Researcher: This site on the DUF2095 domain-containing protein from the TACK group sets a run of acidic side chains beside a hydrophobic patch. An antibody has to bury the greasy surface while finding partners for any carboxylates it takes out of water.

The target sequence is: MSEWARRAHHYLNVTGRLRGFRNLSEGQRYEVIREGILEFMRDNPIGEDEAEEALEWFLARRKIHEARVFAKVMGLRIGRRRV

The starting Fv is: VH: QVQLVESGGGVVQPGRSLRLSCAASGFTFSDHNMHWIRQSPGKGLEWVAIIHRVENIRYYADSVKGRFTISRDNSKNTLYLQMNSLRAEDTAVYYCAKYRRRGGGSGSGLDVWGQGTTVTVSS VL: DIQMTQSPSTLSTSVGDRVTITCRASQSISTRLAWYQQKPGKAPKLLIYKASNLQSGVPSRFSGSGSGTEFTLTISSLQPDDFATYYCQQYNKLSTFGQGTKLEIK

Predicted structure:
Amino acid sequence: MSEWARRAHHYLNVTGRLRGFRNLSEGQRYEVIREGILEFMRDNPIGEDEAEEALEWFLARRKIHEARVFAKVMGLRIGRRRV
Amino acid sequence: QVQLVESGGGVVQPGRSLRLSCAASGFTFSDHNMHWIRQSPGKGLEWVAIIHRVENIRYYADSVKGRFTISRDNSKNTLYLQMNSLRAEDTAVYYCAKYRRRGGGSGSGLDVWGQGTTVTVSS
Amino acid sequence: DIQMTQSPSTLSTSVGDRVTITCRASQSISTRLAWYQQKPGKAPKLLIYKASNLQSGVPSRFSGSGSGTEFTLTISSLQPDDFATYYCQQYNKLSTFGQGTKLEIK
């Protein structure tokens, strides 16, 4: 269970970052979430061990866009290794 | 095998600057978050800074924020600590260390440390 | 800032003794705690991560327990090689270390 991830997702919602999300291009979706996550991280440091729990939280809650962006930002992998 | 070697320590006057280096070998440096930790006789171990492997996310201890800068050069497998406006209380042995996990999976503490480099700040 | 307080600061003990060292966090850190052993002139060595997981190559006489704010390191039967200083470290947020516990021969 990741309190950090819950708070990060809440932050994205209350700042309106997810509003109109379906109408964005894939690149625009990535940047909206990346900007929001990096903004949240500036004031809310994440512990190294928390990053994996946060990713699992996003995946378990089917926050797939958040999971992909967060994994990239933190240098984590989702699922199987790619060649 | 896996090795971290610090260098750049020395004796300097208060207010001066010093740059520490940490040379890494035996592992894929770019896959790891890297830390600086310092140790003084009176204060024990004190975490100083972290730089993440991606996006160069950096955090600092309050005692050094604004004065120290952590950086890395992945092409040279080298971690740096730029120390400006040095004070007597910065006198310590400075260690670099790596996070136990490369990407993904359950985390842990710092599994490999260098031998340390000594910084002495005195008039 | 999460403060880590170790006790005792110094412990006089004998080979074969069971040793317990405690570490208290100023706020909950879940299980995000590591223990280190340090001998004079050497860098710290990781013993325990995630409060209770033994690092590879560390003797099984070392064990850790706890969650939240209270944590212990136990050495079940002290060996001569175990006289050193021990530190706890939280990595729940920006890392902080305890002040250390020096384990001395009685």

Modeller: Every structure, gain, loss and tie discussed here is a computed estimate, not a measurement. Numbering is sequential along each chain, without an antibody scheme, and binder residues are marked VH or VL. The target's acidic run comprises E48, D49, E50, E52 and E53, while its L38, M41, P45, V73 and M74 provide nonpolar surface.

Researcher: The first step is G to N at position 105 of VH, in CDR-H3, where glycine only grazes target E52. Might this variant be expected to bind more poorly?

Modeller: No; it should bind better, and it becomes the working design. The asparagine rests against target E52 and L76 and hydrogen bonds to the backbone of R77. A small polar side chain probably reaches partners that glycine cannot.

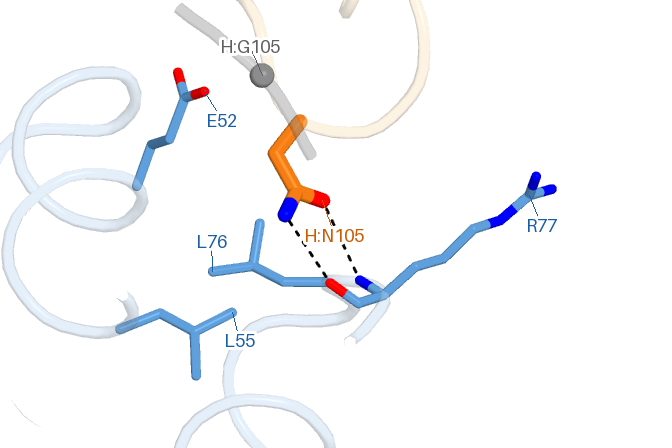
G to N at VH position 105, with the old residue gray, the new one orange, and target E52, L55, L76 and R77 blue. Dashes in these pictures mark polar contacts in a single prediction; some don't hold up in repeat predictions, and the text doesn't count them.

Researcher: Next come Y to I at position 59 of VH and K to N at position 50 of VL. The tyrosine hydrogen bonds to the target's M41 backbone and lies against P45; the lysine just brushes target D49. What's the pair likely to do to binding?

Modeller: Likely diminish it greatly, so neither is kept. No reliable pose emerges. I suspect the loss of tyrosine's contacts, but this step cannot separate the mutations.

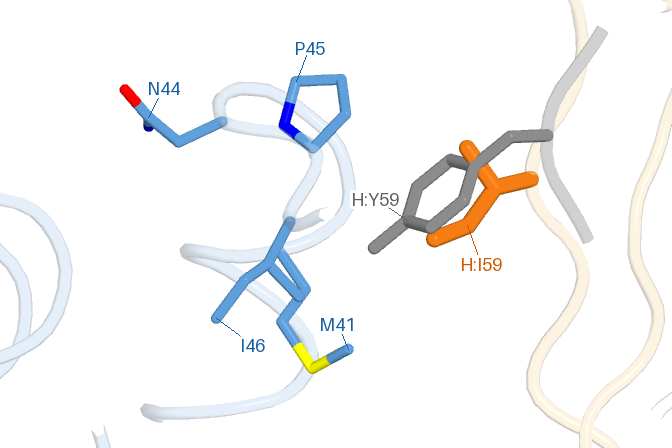
Y to I at VH position 59, with target M41, N44, P45 and I46.

Researcher: I'm deciding whether to order N to Y at position 105 of VH, replacing the asparagine that meets target E52, L76 and R77. Is it better or worse than the working design?

Modeller: Worse; predicted binding drops, and asparagine stays. Tyrosine only skims target E52 and R77, without the backbone hydrogen bond. Its ring may be too large to settle where the amide fits.

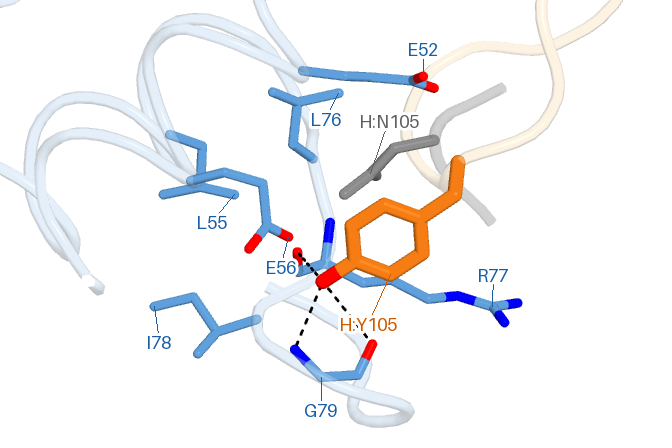
N to Y at VH position 105, with target residues including E52, L76 and R77.

Researcher: VH N33 touches and hydrogen bonds to target E48. Might N to H at position 33 be expected to weaken binding?

Modeller: No; binding should be similar, and asparagine remains. Histidine contacts target E48 and M74 in a shifted pose. VH H52 gains target M41, while VH E55 loses its salt bridge to target R34. Such exchanges may roughly cancel.

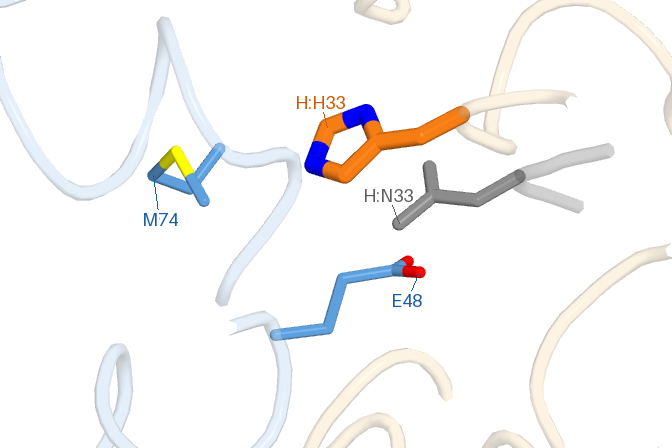
N to H at VH position 33, with target E48 and M74.

Researcher: Take R to F at position 53 and Y to R at position 99, both in VH. The old arginine contacts target G75 and hydrogen bonds to its backbone; the tyrosine leans on target E48. What are these likely to do to binding?

Modeller: Likely enhance it, and both join the working design. VH F53 still touches target G75, whose backbone now bonds to VH R101. VH R99 forms salt bridges with target E48 and D49. That charge pairing is a plausible cause, though this step isolates neither mutation.

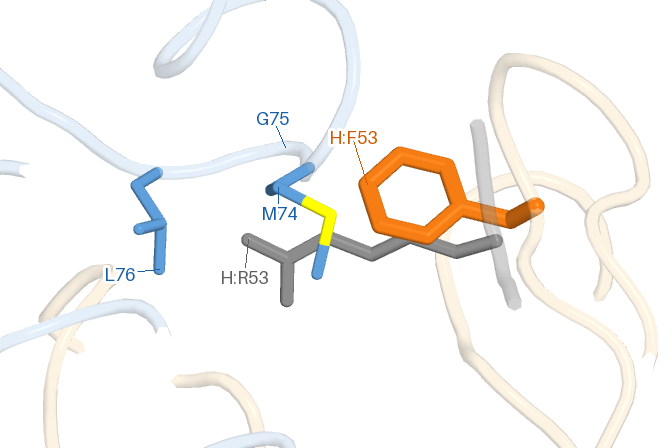
R to F at VH position 53, with target M74, G75 and L76.

Researcher: I'm considering G to F at position 103 of VH, where glycine hardly reaches target R77. Would it bind better or worse?

Modeller: Neither; the prediction is about the same, so glycine stays. The ring lies against target R77, but VH N105 loses its hydrogen bond to that residue's backbone, perhaps offsetting the gain.

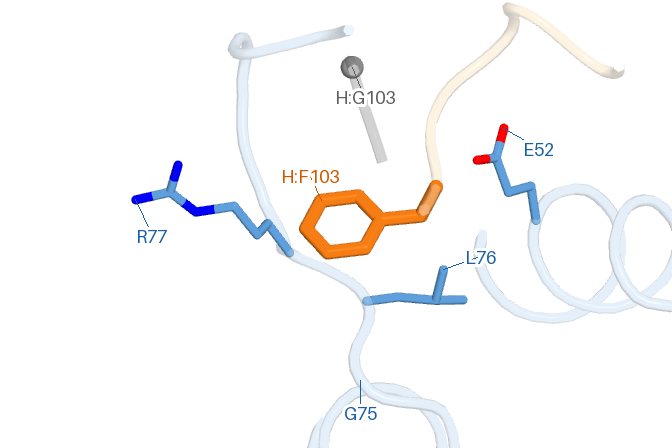
G to F at VH position 103, with the old binder overlaid on the new pose beside target E52, G75, L76 and R77.

Researcher: VH R99 pairs with target E48 and D49. Might R to S at position 99 be expected to bind more poorly?

Modeller: Yes, much poorer binding is expected, and arginine stays. Serine makes no lasting target contact, the pose moves, and VH N33 and I50 stop packing against target E48. Serine seems to lack both the reach and the charge for these carboxylates.

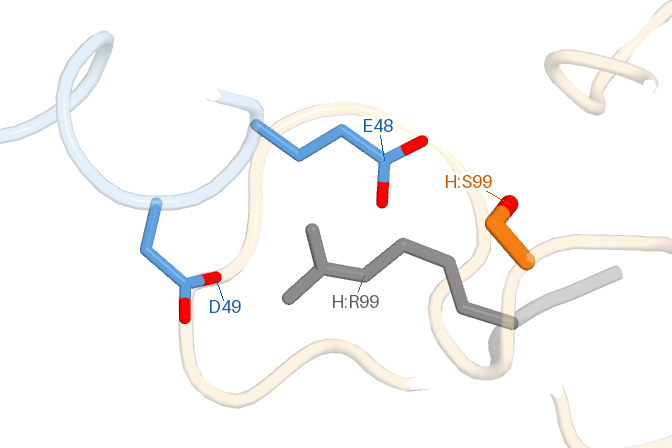
R to S at VH position 99, with target E48 and D49.

Researcher: What's R to Q at position 99 of VH likely to do, replacing the same salt-bridging arginine?

Modeller: Likely diminish binding sharply, so it is dropped. Glutamine finds no steady partner, and in the shifted pose VH N33 and H35 lose their hydrogen bonds to target E48. VH R101 bridges to E48 instead, which suggests that the charge's placement matters as well as its presence.

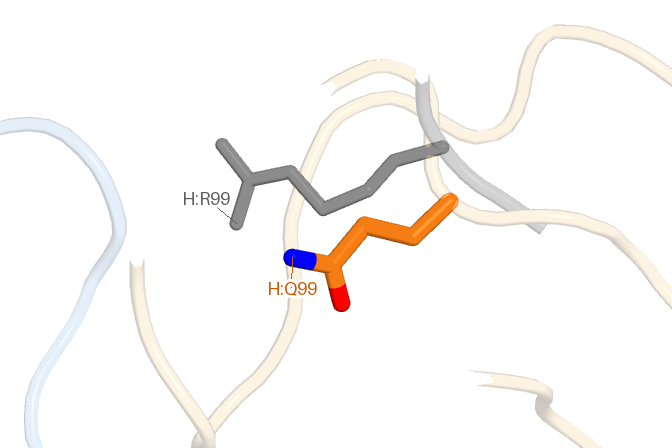
R to Q at VH position 99, with the old binder overlaid on the new pose and no target residue near enough to draw.

Researcher: I'm weighing L to D at position 94 of VL, where leucine sits against target P45. Better or worse than the working design?

Modeller: Worse; modelled binding drops, and leucine is retained. Aspartate holds no steady target contact, although the VH S106 backbone gains a hydrogen bond to target E52. A short, charged group is probably a poor cover for proline's nonpolar ring.

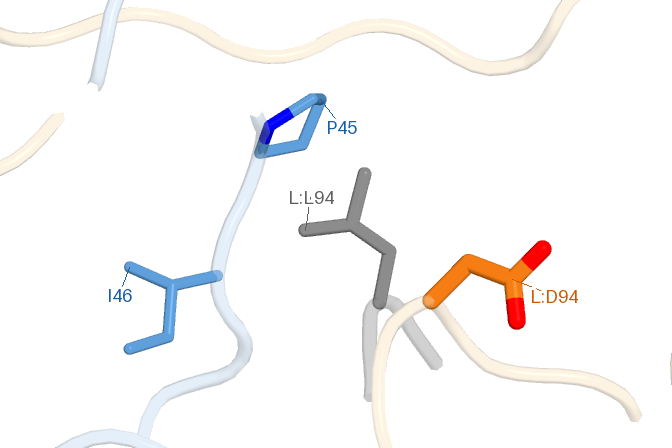
L to D at VL position 94, with target P45 and I46.

Researcher: This step combines V to I at position 54 and G to A at position 104 in VH. Valine contacts target V73, and glycine grazes target R77. Might poorer binding be expected?

Modeller: Yes, it should bind more poorly, so neither carries forward. Isoleucine keeps target V73, while alanine meets target E48, M74 and L76 and bonds backbone to backbone with M74. Elsewhere, VH E55 loses target V73 and VH R101 loses target G75. These mixed changes don't clearly explain the decline.

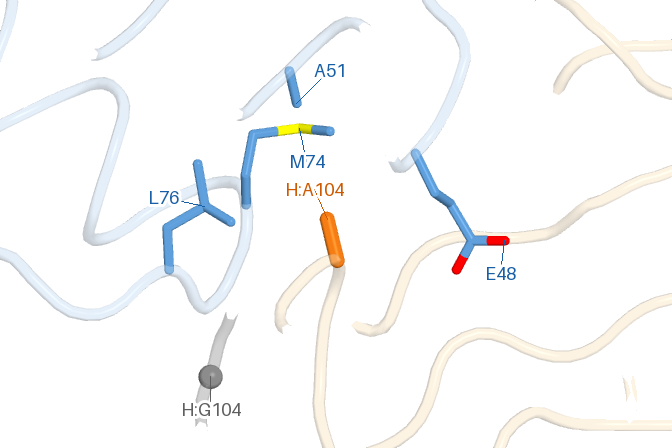
G to A at VH position 104, with the old binder overlaid on the new pose beside target E48, A51, M74 and L76.

Researcher: VH Y59 now covers target P45 and I46 while bonding to the M41 backbone. What's Y to K at position 59 likely to do to binding?

Modeller: Likely diminish it severely, so tyrosine stays. There is no trustworthy pose to inspect, but a flexible, charged chain is presumably a poor substitute for a flat ring with a well-placed hydroxyl.

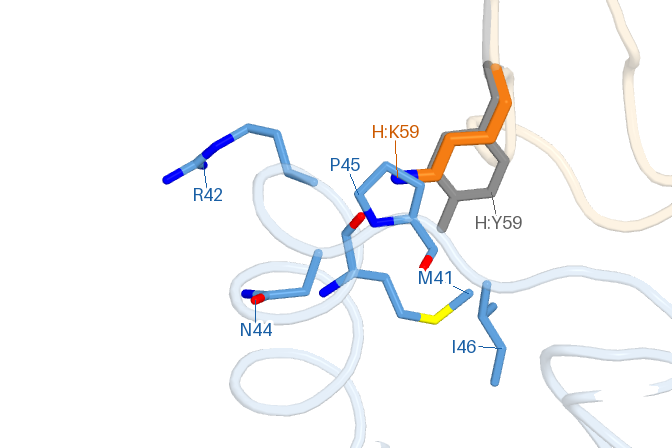
Y to K at VH position 59, overlaid on the earlier pose with target M41, R42, N44, P45 and I46.

Researcher: I might order R to H at position 99 with G to F at position 107, both in VH. Arginine bridges target E48 and D49; glycine lightly touches target D49 and E52. Better or worse?

Modeller: Far worse by prediction, and both are discarded. The pose is too uncertain to assign contacts. Losing arginine could suffice, judging by its other replacements, so the phenylalanine's own effect is unknown.

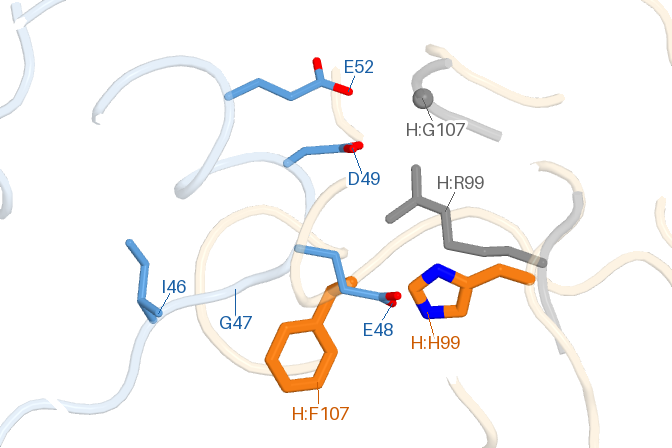
R to H at VH position 99 and G to F at VH position 107, overlaid on the earlier pose with target residues including E48, D49 and E52.

Researcher: VH R100 has no persistent target contact. Might R to P at position 100 be expected to weaken binding?

Modeller: No; binding should be similar, and the working design is unchanged. Proline also lacks a steady partner. VH S106 and G107 gain hydrogen bonds to target E52 and D49, while VH R101 and N105 lose theirs to target G75 and R77, apparently an even trade.

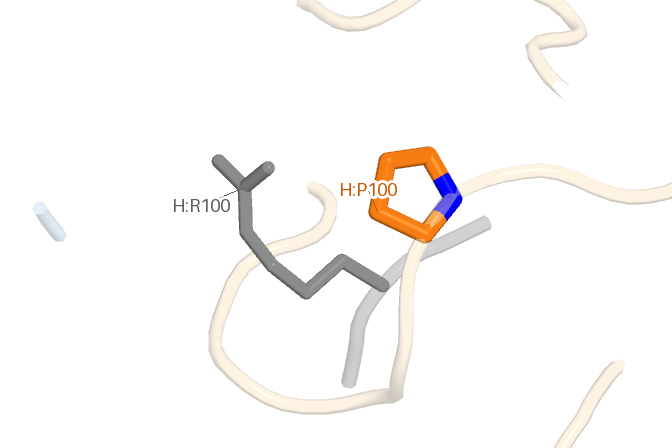
R to P at VH position 100, with no target residue near enough to draw.

Researcher: VL R32 lies against target D49 and E53, forming a salt bridge with E53. What's R to E at position 32 likely to do?

Modeller: Likely cut binding substantially, so arginine remains. Glutamate still touches target D49 but puts negative charge beside it and E53, probably turning attraction into repulsion. VH R101 and N105 also lose their hydrogen bonds to the target backbone.

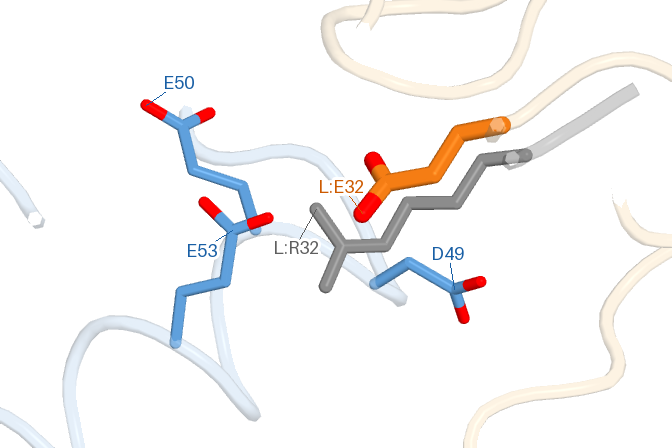
R to E at VL position 32, with target D49, E50 and E53.

Researcher: I'm deciding on N to S at position 53 of VL, where asparagine has no stable hold on the target. Would it bind better or worse?

Modeller: Neither; computed binding is about the same, and the mutation is not kept. Serine doesn't engage the target either, so this position probably contributes little directly.

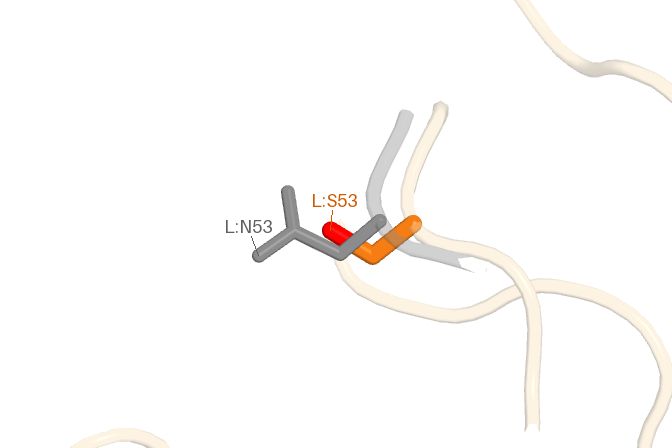
N to S at VL position 53, with no target residue near enough to draw.

Researcher: Consider H to M at position 52 with N to G at position 105, both in VH. Histidine touches target M74, and asparagine meets target E52, L76 and R77. Might this variant bind more poorly?

Modeller: Yes, poorer binding is expected, so both are set aside. Methionine keeps target M74. Glycine's backbone bonds to target E52, but the L76 and R77 contacts vanish. Undoing the first step plausibly explains the loss, though methionine may contribute.

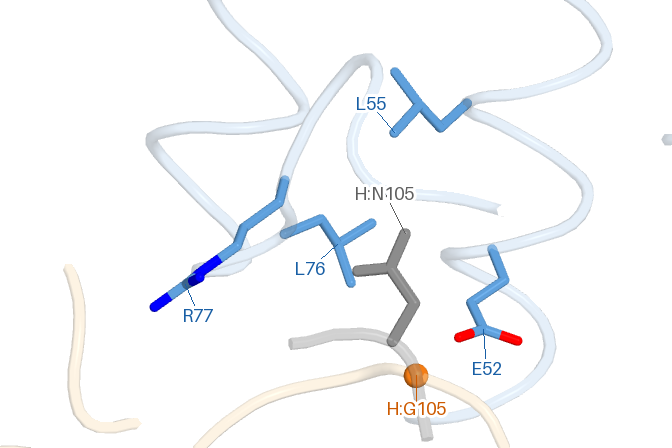
N to G at VH position 105, with target E52, L55, L76 and R77.

Researcher: VL K93 rests on target E50 and forms a salt bridge with it. What's K to P at position 93 likely to do to binding?

Modeller: Likely enhance it, and proline enters the working design. It settles against target P45 as the pose shifts. VH F53, V54 and I57 gain target M74, M41 and R42 respectively, while some contacts go, including VH F53 with target G75. Better packing, perhaps with a stiffer loop, may outweigh the lost salt bridge.

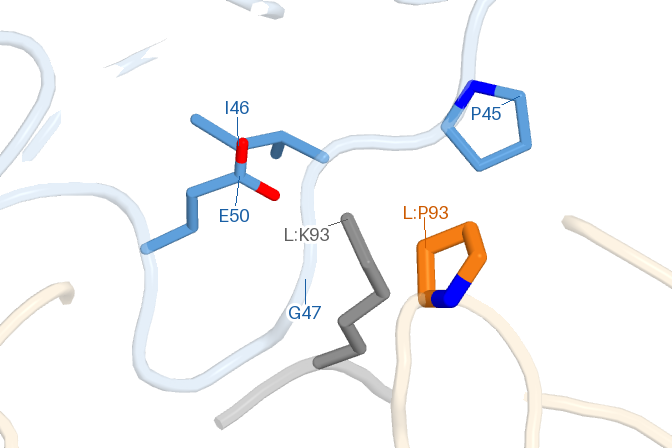
K to P at VL position 93, with target P45, I46, G47 and E50.

Researcher: I'm considering Y to Q at position 59 of VH, where tyrosine still holds the target's M41 backbone and P45. Better or worse than the working design?

Modeller: Much worse; predicted binding falls steeply, so tyrosine stays. Glutamine bonds to the target's I46 backbone instead, and the pose shifts, undoing the packing just gained by VH F53, V54 and I57. Hydrogen bonding alone apparently cannot replace the ring.

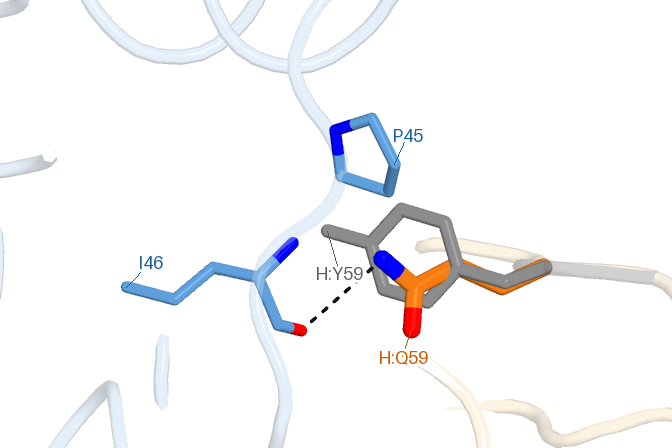
Y to Q at VH position 59, with the old binder overlaid on the new pose beside target P45 and I46.

Researcher: Which design comes out best overall?

Modeller: The one carrying R to F at position 53, Y to R at position 99 and G to N at position 105 in VH, plus K to P at position 93 in VL. It is predicted to bind far better than the start, with a confidently modelled interface.

Its sequence is: VH: QVQLVESGGGVVQPGRSLRLSCAASGFTFSDHNMHWIRQSPGKGLEWVAIIHFVENIRYYADSVKGRFTISRDNSKNTLYLQMNSLRAEDTAVYYCAKRRRRGGNSGSGLDVWGQGTTVTVSS VL: DIQMTQSPSTLSTSVGDRVTITCRASQSISTRLAWYQQKPGKAPKLLIYKASNLQSGVPSRFSGSGSGTEFTLTISSLQPDDFATYYCQQYNPLSTFGQGTKLEIK

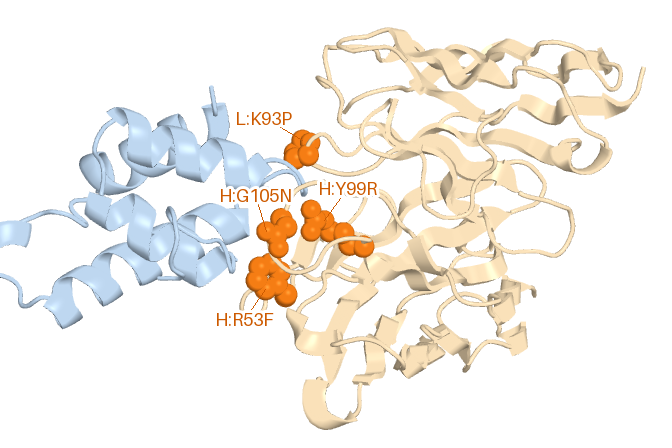
The final complex, with the target pale blue, the binder pale orange and side chains that differ from the start as orange spheres.

Researcher: So what does this target want from a binder?

Modeller: The predictions favor well-placed positive charge: arginine at VH 99 for target E48 and D49, and at VL 32 for target E53. Hydrogen bonds surround these pairs, from VH N33 and H35 to target E48, and from VH S106, G107 and S108 to target E52 or D49. Not every acid needs a salt bridge, as target E50 shows.

Around target P45, they favor tyrosine at VH 59, which also bonds to the target's M41 backbone, with proline at VL 93 and leucine at VL 94. Hydrophobic VH F53, V54 and I57 cover target M74, V73 and M41. Asparagine is preferred over glycine or tyrosine at VH 105, although its earlier contacts are not evident in the final pose.

They argue most strongly against replacing VH R99 or Y59 and against an acid at VL 32, and they also disfavor aspartate at VL 94. Extra contacts at VH 103 or 104 accompany no predicted gain, so judge each new contact together with what the rest of the interface gives up.